The target is a recombinase family protein from Lysobacter: MTTPLRIAVYCQTSVASPDHITVQRVTLVETLNQCCDVTPILSIYIDDGYCAHSQNRPGLQRLLQAAEARQIDCIAVLGRQHLSAKACDYEELMRVLEQKYRVSIMECEQAPVRIVRGAA

The starting design is an 83-residue minibinder: METDVERIARFMEGYIEKLRAAGGNRVERRKALALIEVSIKNLAKYAKHDPSLEPEVRRYLRAAKAELRENPALQRILDELLR

Backbone model:
Amino acid sequence: MTTPLRIAVYCQTSVASPDHITVQRVTLVETLNQCCDVTPILSIYIDDGYCAHSQNRPGLQRLLQAAEARQIDCIAVLGRQHLSAKACDYEELMRVLEQKYRVSIMECEQAPVRIVRGAA
Amino acid sequence: METDVERIARFMEGYIEKLRAAGGNRVERRKALALIEVSIKNLAKYAKHDPSLEPEVRRYLRAAKAELRENPALQRILDELLR
């Protein structure tokens, strides 16, 4: 029996832009379906218009609750900037998620990072 | 300071180690394989967008190919990219 990966897709913009959220979601879903030998189970989490350093990111809060409840295997983002404003904070988040919840972060990076992504 | 390409390659090496450590755990194997494939494709996208990165990216892809000899699906992807 083949168990599909359970992947939380996280889409975030610092300035509200439903079009940019849609581009992130479609790109991530397409990438993940191409990179998994068994079609993954995808759940979508969105923070439209929330800065990546904000304490109030309701989509991320729900995503982290799903990780804590052992409901997901991976978090997928277009880049680390969507989860954290600082690299050191990001690396710590990655470590905690992997060690405590066995959740890996997939950076489905679109090159180049200099394309306007809305967050930095 | 680490570049984006260097960072992706470092993460990919970690994912290859995760694949080796997964043993018979099918979920952990599937996760590691997906992480590796995403990393390979990210490196390829960087070289496509910035041709000055191509020699460095190709070097990383060849190293990954050597480490992933027992993974035919990843070998095919790497062969296509290194063609």

The site centers on a target strand running from Ser104 to Glu107 and the loop that follows it to Pro112. Beside these, the target offers a mostly nonpolar patch at Leu5, Cys35 and Cys74, and charged groups at Asp37, Arg80, Glu91 and Glu98. Binder helix 2 lies across the patch, strand and loop, while helix 1 faces the target helices bearing Arg80, Glu91 and Glu98. All structures here are computed, so every effect on binding is a prediction rather than a measurement.

## Round 1: K45Y

K45Y replaces a helix 2 lysine that only grazes target Glu109. The change is predicted to destabilize the complex severely, and the starting design remains the running best. The variant has no reliable placement on the target. A rigid ring may fit poorly beside this loop, or the positive charge may matter, but so light a contact does not explain the size of the loss.

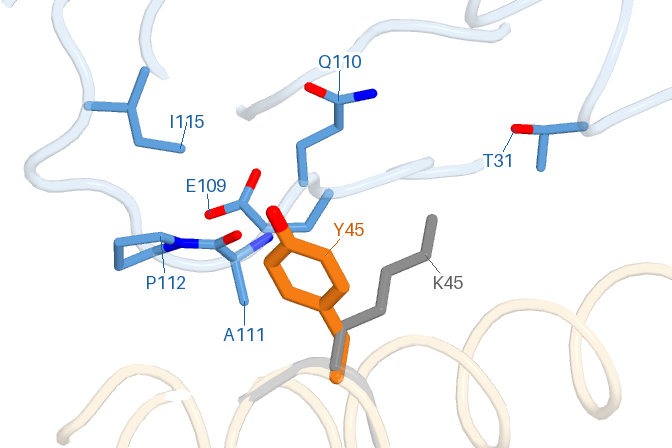
K45Y overlaid on the earlier pose, with the old side chain gray, the new one orange and target residues, including Glu109, Gln110 and Pro112, blue. The close-ups each come from a single predicted structure, whose polar contacts are dashed; only those that persist from model to model count as bonds in the text.

## Round 2: R30S

Binder Arg30, on helix 2, forms a salt bridge with target Asp37, hydrogen bonds to the Thr3 backbone and rests against Leu5 and Val38. Shortened by R30S, the design comes out far behind in the prediction, with no dependable binding arrangement. Serine probably falls short of all these partners, lacking both arginine's long nonpolar stem and its charged tip.

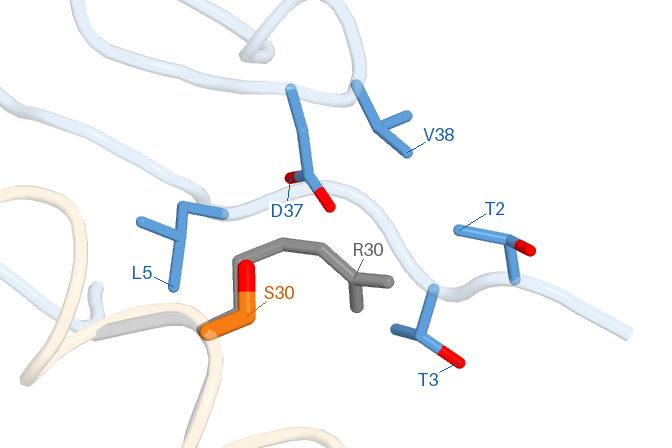
R30S overlaid on the earlier pose, near target Thr3, Leu5, Asp37 and Val38.

## Round 3: A34I

A34I enlarges a helix 2 alanine in light contact with target Leu5, Cys35, Cys36 and Met106. The variant is predicted to bind much more weakly. Isoleucine does pack against target Leu5, Cys36 and Met106, and binder Arg7 gains a salt bridge to Glu109. However, binder Val27 leaves target Thr3, and binder Arg30 loses its bridge to Asp37. The added bulk probably pushes this end of the helix out of position.

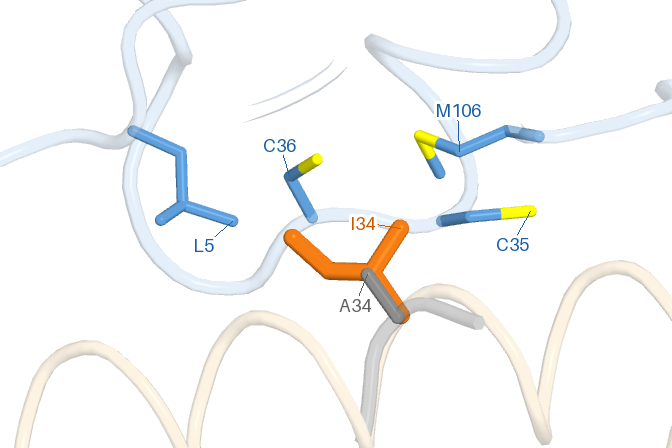
A34I among target Leu5, Cys35, Cys36 and Met106.

## Round 4: F11L/K41R

F11L/K41R alters both contacting helices: binder Phe11 lies against target Glu91 and Met94, and binder Lys41 against Cys35. The pair is predicted to stabilize the complex and becomes the running best.

Leu11 only brushes target Met94 and Glu107, while Arg41 packs against target Gln34. Further away, binder Arg26 bonds to the target Met1 backbone, and binder Glu28 and Lys31 meet target Arg102 and Asp73, respectively. Binder Arg10 loses its bridge to target Glu91. The binder may be settling differently as a whole, and neither replacement can be credited alone.

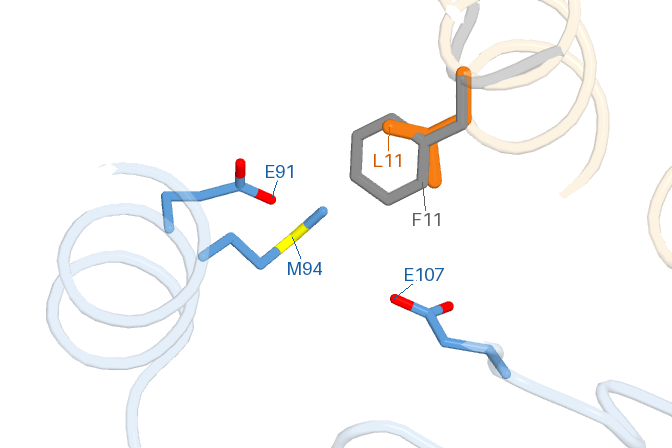
F11L beside target Glu91, Met94 and Glu107.

## Round 5: L11F/K18E

On helix 1, L11F/K18E restores phenylalanine in place of the leucine skimming target Met94 and Glu107, and reverses the charge of a lysine paired with target Glu98. This design comes out behind the running best in the prediction. Phe11 regains target Met94, but Glu18 now faces the like charge of Glu98, and the new contacts of binder Arg26 and Glu28 disappear. Repulsion is a plausible cause, although the phenylalanine may contribute.

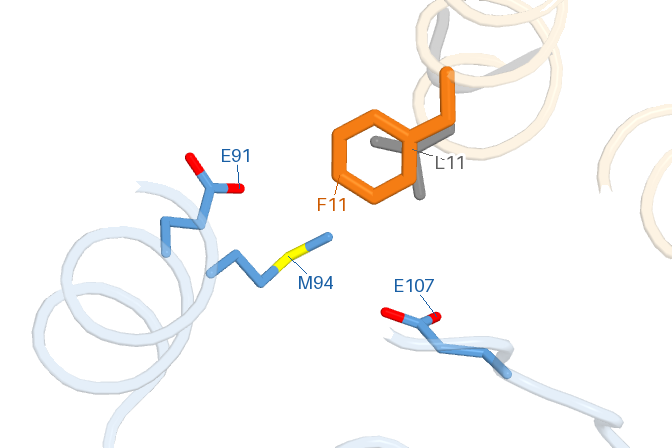
L11F beside target Glu91, Met94 and Glu107.

## Round 6: K18V

K18V changes only the binder lysine that pairs with target Glu98. Predicted binding is far weaker. Val18 makes no lasting target contact, binder Arg26 and Arg30 lose their hydrogen bonds to the target backbone, and binder Glu28 leaves Arg102. The missing salt bridge probably matters, but the previous charge reversal, in its different background, costs less. Valine's short, branched shape, which suits helices poorly, may add to the penalty.

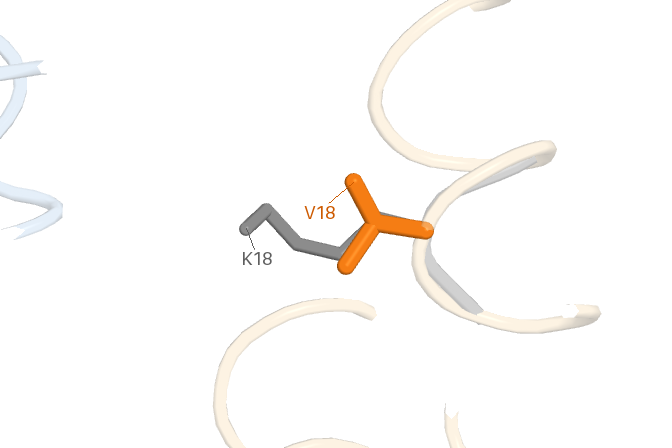
K18V with the old binder overlaid on the new pose and no target residue close enough to draw.

## Round 7: E37R

E37R reverses the charge of a helix 2 glutamate resting on target Cys35. The variant is predicted to bind more tightly, so the running best now carries F11L/E37R/K41R. Arg37 still rests on the same cysteine. Binder Arg41, however, moves from target Gln34 to pack and hydrogen bond with Thr31, and binder His49 gains target Ala111, while binder Glu28 slips off Arg102. With no new salt bridge at position 37, the benefit may be indirect, through a better placed Arg41.

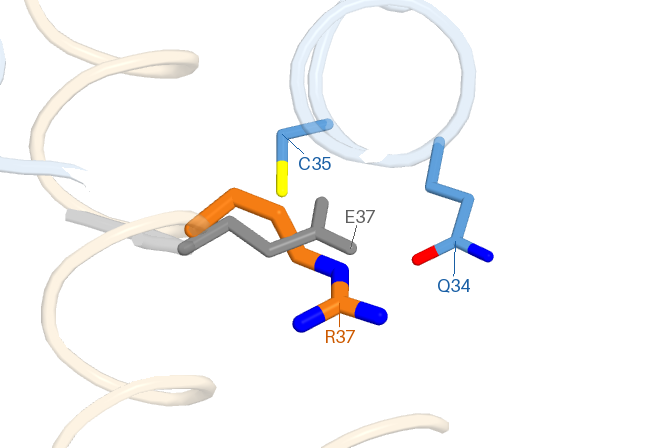
E37R next to target Gln34 and Cys35.

## Round 8: K45R/Y46W

K45R/Y46W changes neighbors on helix 2. Binder Lys45 grazes target Glu109 and Gln110, while binder Tyr46 hydrogen bonds to Glu109 and lies against Pro112. The prediction is about level, and the running best stays. Arg45 forms a salt bridge with target Glu109, and Trp46 covers target Gln110 through Pro112, bonding to the Gln110 backbone. These extra loop contacts may only repay the cost of shedding water and ordering side chains.

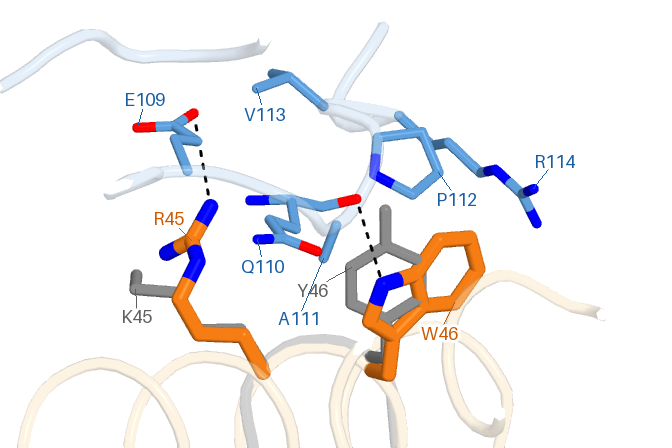
K45R/Y46W along target residues Glu109 through Arg114.

## Round 9: N25R

N25R replaces a binder loop asparagine that has no persistent target contact. Predicted binding is essentially unchanged, and the replacement is not kept. Arg25 comes near the like charge of target Arg102, but two flexible side chains at the edge of the interface can presumably avoid each other.

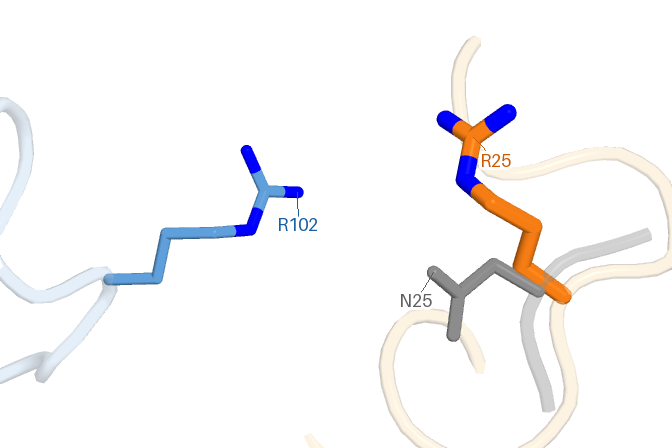
N25R near target Arg102.

## Round 10: E28D

E28D shortens a helix 2 glutamate that just reaches target Arg102. The variant comes out neither ahead nor behind in the prediction and is set aside. Asp28 does form a salt bridge with that arginine, but water probably competes well for both charges here.

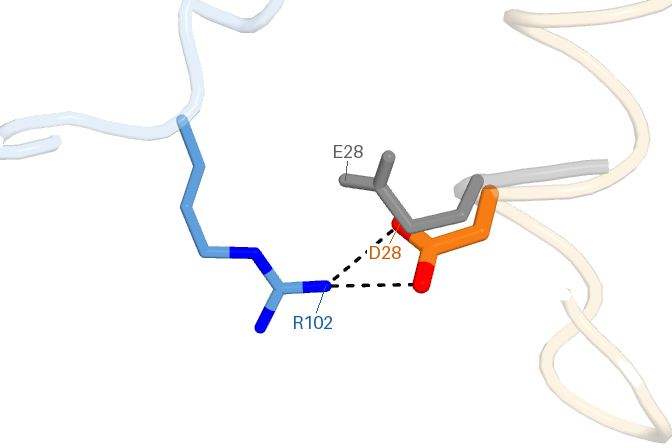
E28D facing target Arg102.

## Round 11: K31M

Binder Lys31, on helix 2, lies against target Asp73, Cys74 and Ser104 and hydrogen bonds to the backbones of Asp73 and Arg102. K31M is predicted to destabilize the complex. Methionine keeps the packing and adds target Leu5, but makes neither hydrogen bond. This spot seems to need a donor for backbone carbonyls more than it needs extra nonpolar surface.

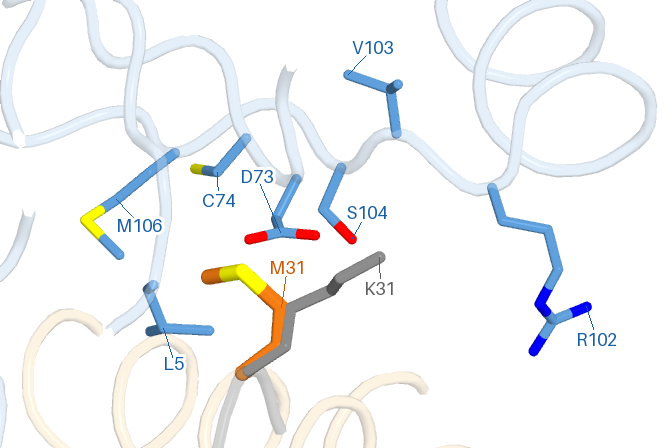
K31M among target Leu5, Asp73, Cys74, Arg102 and Ser104.

## Round 12: R7W/Y46K

R7W/Y46K replaces helix 1's Arg7, which bridges to target Glu91 and Glu107 while lying against the like-charged Arg80, and binder Tyr46, which contacts target Glu109 and Pro112. The pair roughly ties the running best in the prediction and is not adopted.

Trp7 spreads over target Arg80, Tyr90, Glu91, Met94 and Glu107, hydrogen bonding to the last, and binder Arg10 recovers its bridge to Glu91. Lys46 finds no steady partner. Broad aromatic packing may compensate for the lost arginine, though the two effects cannot be separated.

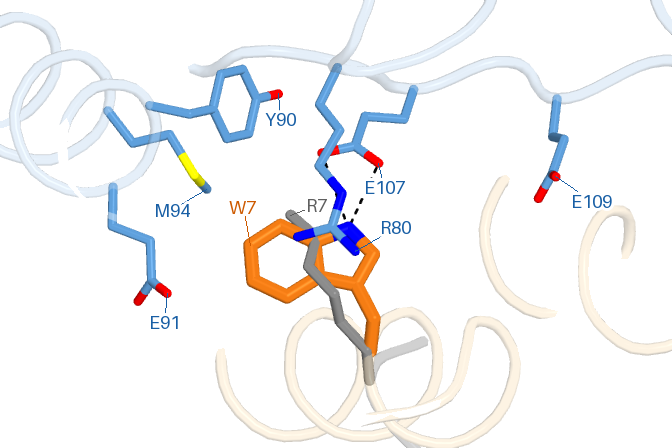
R7W against target Arg80, Tyr90, Glu91, Met94 and Glu107.

## Round 13: V38I

V38I adds a carbon to a helix 2 valine seated on target Cys35 and Cys108. The complex is predicted to be about as stable as before, so valine stays. Isoleucine keeps both cysteines and also reaches target Met106, suggesting room for a little more bulk but no reward for it.

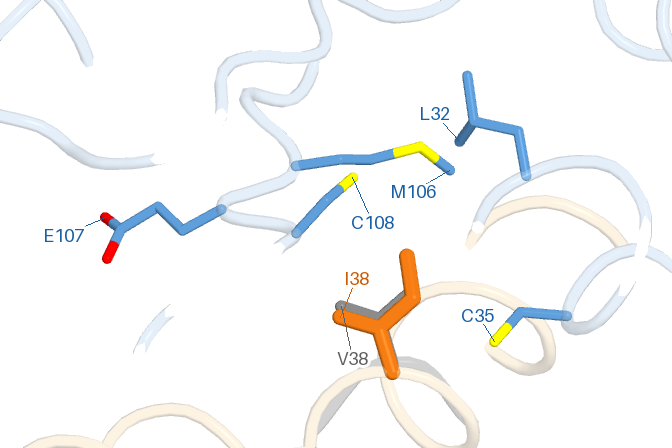
V38I beside target Cys35, Met106 and Cys108.

## Round 14: R7K

R7K keeps the positive charge of the binder arginine that bridges to target Glu91 and Glu107. The variant is predicted to bind more weakly. Lys7 makes neither salt bridge, yet remains close to target Arg80. Arginine's broad guanidinium group can probably span both acids where lysine's single amine cannot, leaving the repulsion uncompensated.

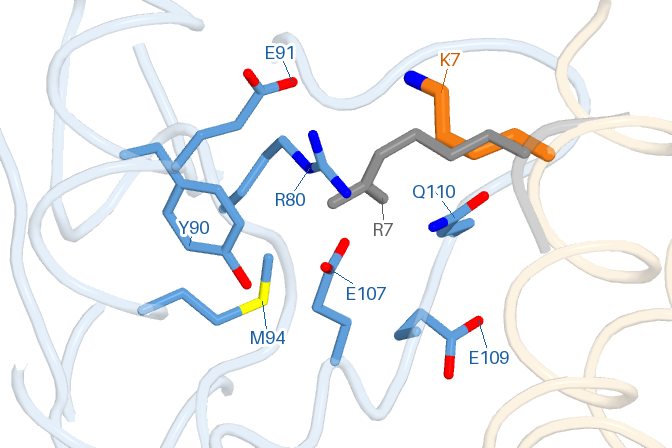
R7K near target Arg80, Glu91 and Glu107.

## Round 15: K31H

K31H puts a ring in place of the binder lysine bonded to the backbones of target Asp73 and Arg102. It falls far behind in the prediction. His31 touches target Leu5 and Cys74 but loses both hydrogen bonds and the packing against Asp73 and Ser104. Histidine probably lacks the reach and flexibility that let methionine preserve at least the packing.

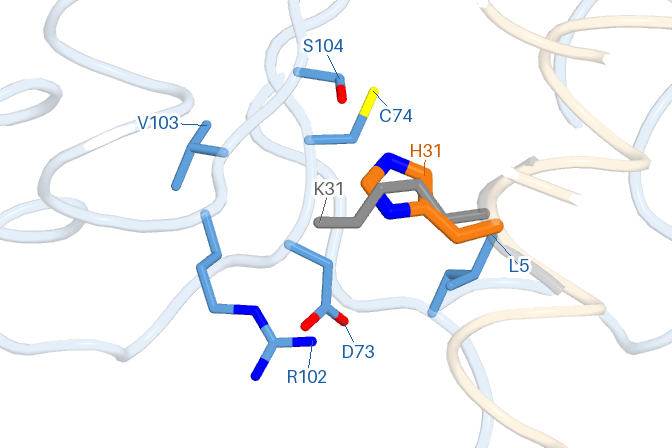
K31H among target Leu5, Asp73, Cys74, Arg102 and Ser104.

## Round 16: V27H

Early in helix 2, V27H replaces a valine lying loosely by target Thr3, Leu5 and Asp73. Predicted binding holds steady, and the running best is unchanged. His27 packs against all three and hydrogen bonds to Asp73, while binder Lys31 shifts its packing from target Asp73 to Leu5. The result may be an exchange of comparable contacts.

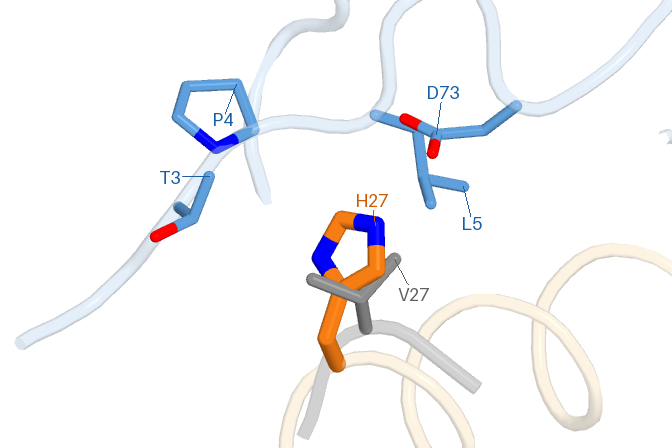
V27H beside target Thr3, Pro4, Leu5 and Asp73.

## Round 17: Y46R

Y46R replaces the binder tyrosine that hydrogen bonds to target Glu109 and leans on Pro112. The prediction shows no real difference, and tyrosine is retained. Arg46 keeps the proline contact and forms a salt bridge with target Glu109, apparently worth no more than the original hydrogen bond.

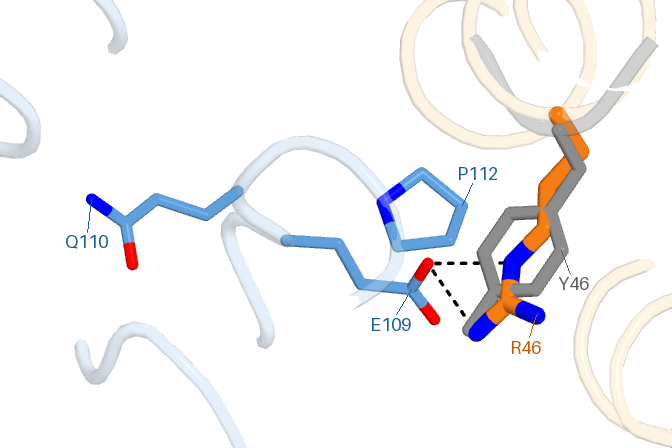
Y46R by target Glu109, Gln110 and Pro112.

## Round 18: R7Y/V27L

R7Y/V27L changes binder Arg7, paired with target Glu91 and Glu107, and binder Val27, lightly touching target Thr3, Leu5 and Asp73. The design comes out about even in the prediction and is not carried forward. Tyr7 packs against target Arg80 and Glu107 and hydrogen bonds to the latter, while Leu27 meets target Asp73. As with tryptophan, an aromatic donor may substitute for arginine, though a second replacement again clouds the comparison.

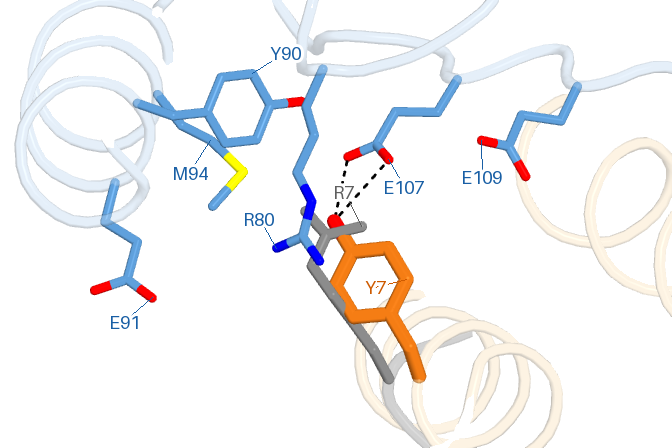
R7Y near target Arg80, Glu91 and Glu107.

## Round 19: Y46M

Y46M removes the ring and hydroxyl of the binder tyrosine contacting target Glu109 and Pro112. Predicted stability is much the same, leaving the running best in place. Met46 has no sustained target contact, and binder His49 loses target Ala111. That these losses are tolerated suggests position 46 contributes little.

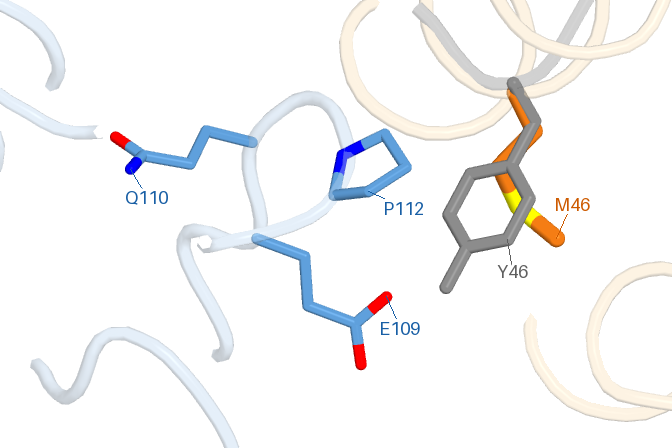
Y46M by target Glu109, Gln110 and Pro112.

## What the predictions favor

The overall best design comes from round 7, carries F11L/E37R/K41R and is predicted to bind more tightly than the start, with a confidently modeled interface: METDVERIARLMEGYIEKLRAAGGNRVERRKALALIRVSIRNLAKYAKHDPSLEPEVRRYLRAAKAELRENPALQRILDELLR

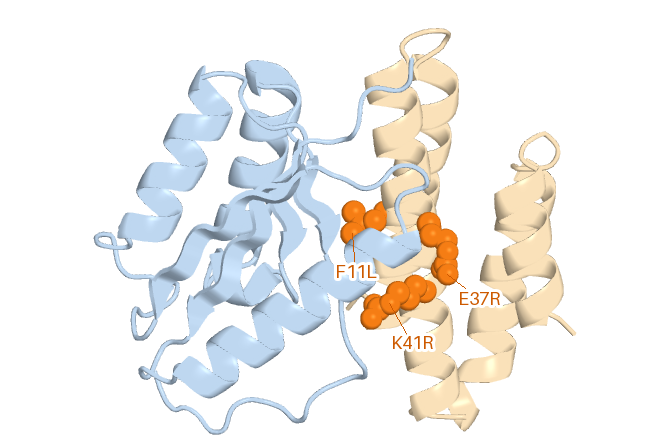
The final complex, with the target pale blue, the binder pale orange and the side chains of F11L/E37R/K41R as orange spheres.

The predictions favor a binder anchored by long, positively charged side chains with specific partners. On helix 2, Arg30 engages target Asp37 and the Thr3 backbone, and Lys31 reaches the backbones of target Asp73 and Arg102. On helix 1, Lys18 pairs with target Glu98, and Arg7 with target Glu91 and Glu107. An aromatic hydrogen bond donor may also serve at position 7, but lysine is disfavored there.

Between the anchors, the favored binder keeps a small Ala34, nonpolar Leu35 against target Ser104 and Met106, and valine or isoleucine at 38. Arg37 is favored over glutamate, and Leu11 with Arg41 is favored as a pair. Binder Asn42 bonds to the backbones of target Glu107 and Glu109, although no replacement tests it.

Binder positions 25, 27, 28 and 46 tolerate the replacements tried, but extra contacts there bring no predicted gain. The predictions argue against a bulky branch at 34, tyrosine at 45, and any replacement that takes the long, charged side chain from 18, 30 or 31, even when it offers new nonpolar packing.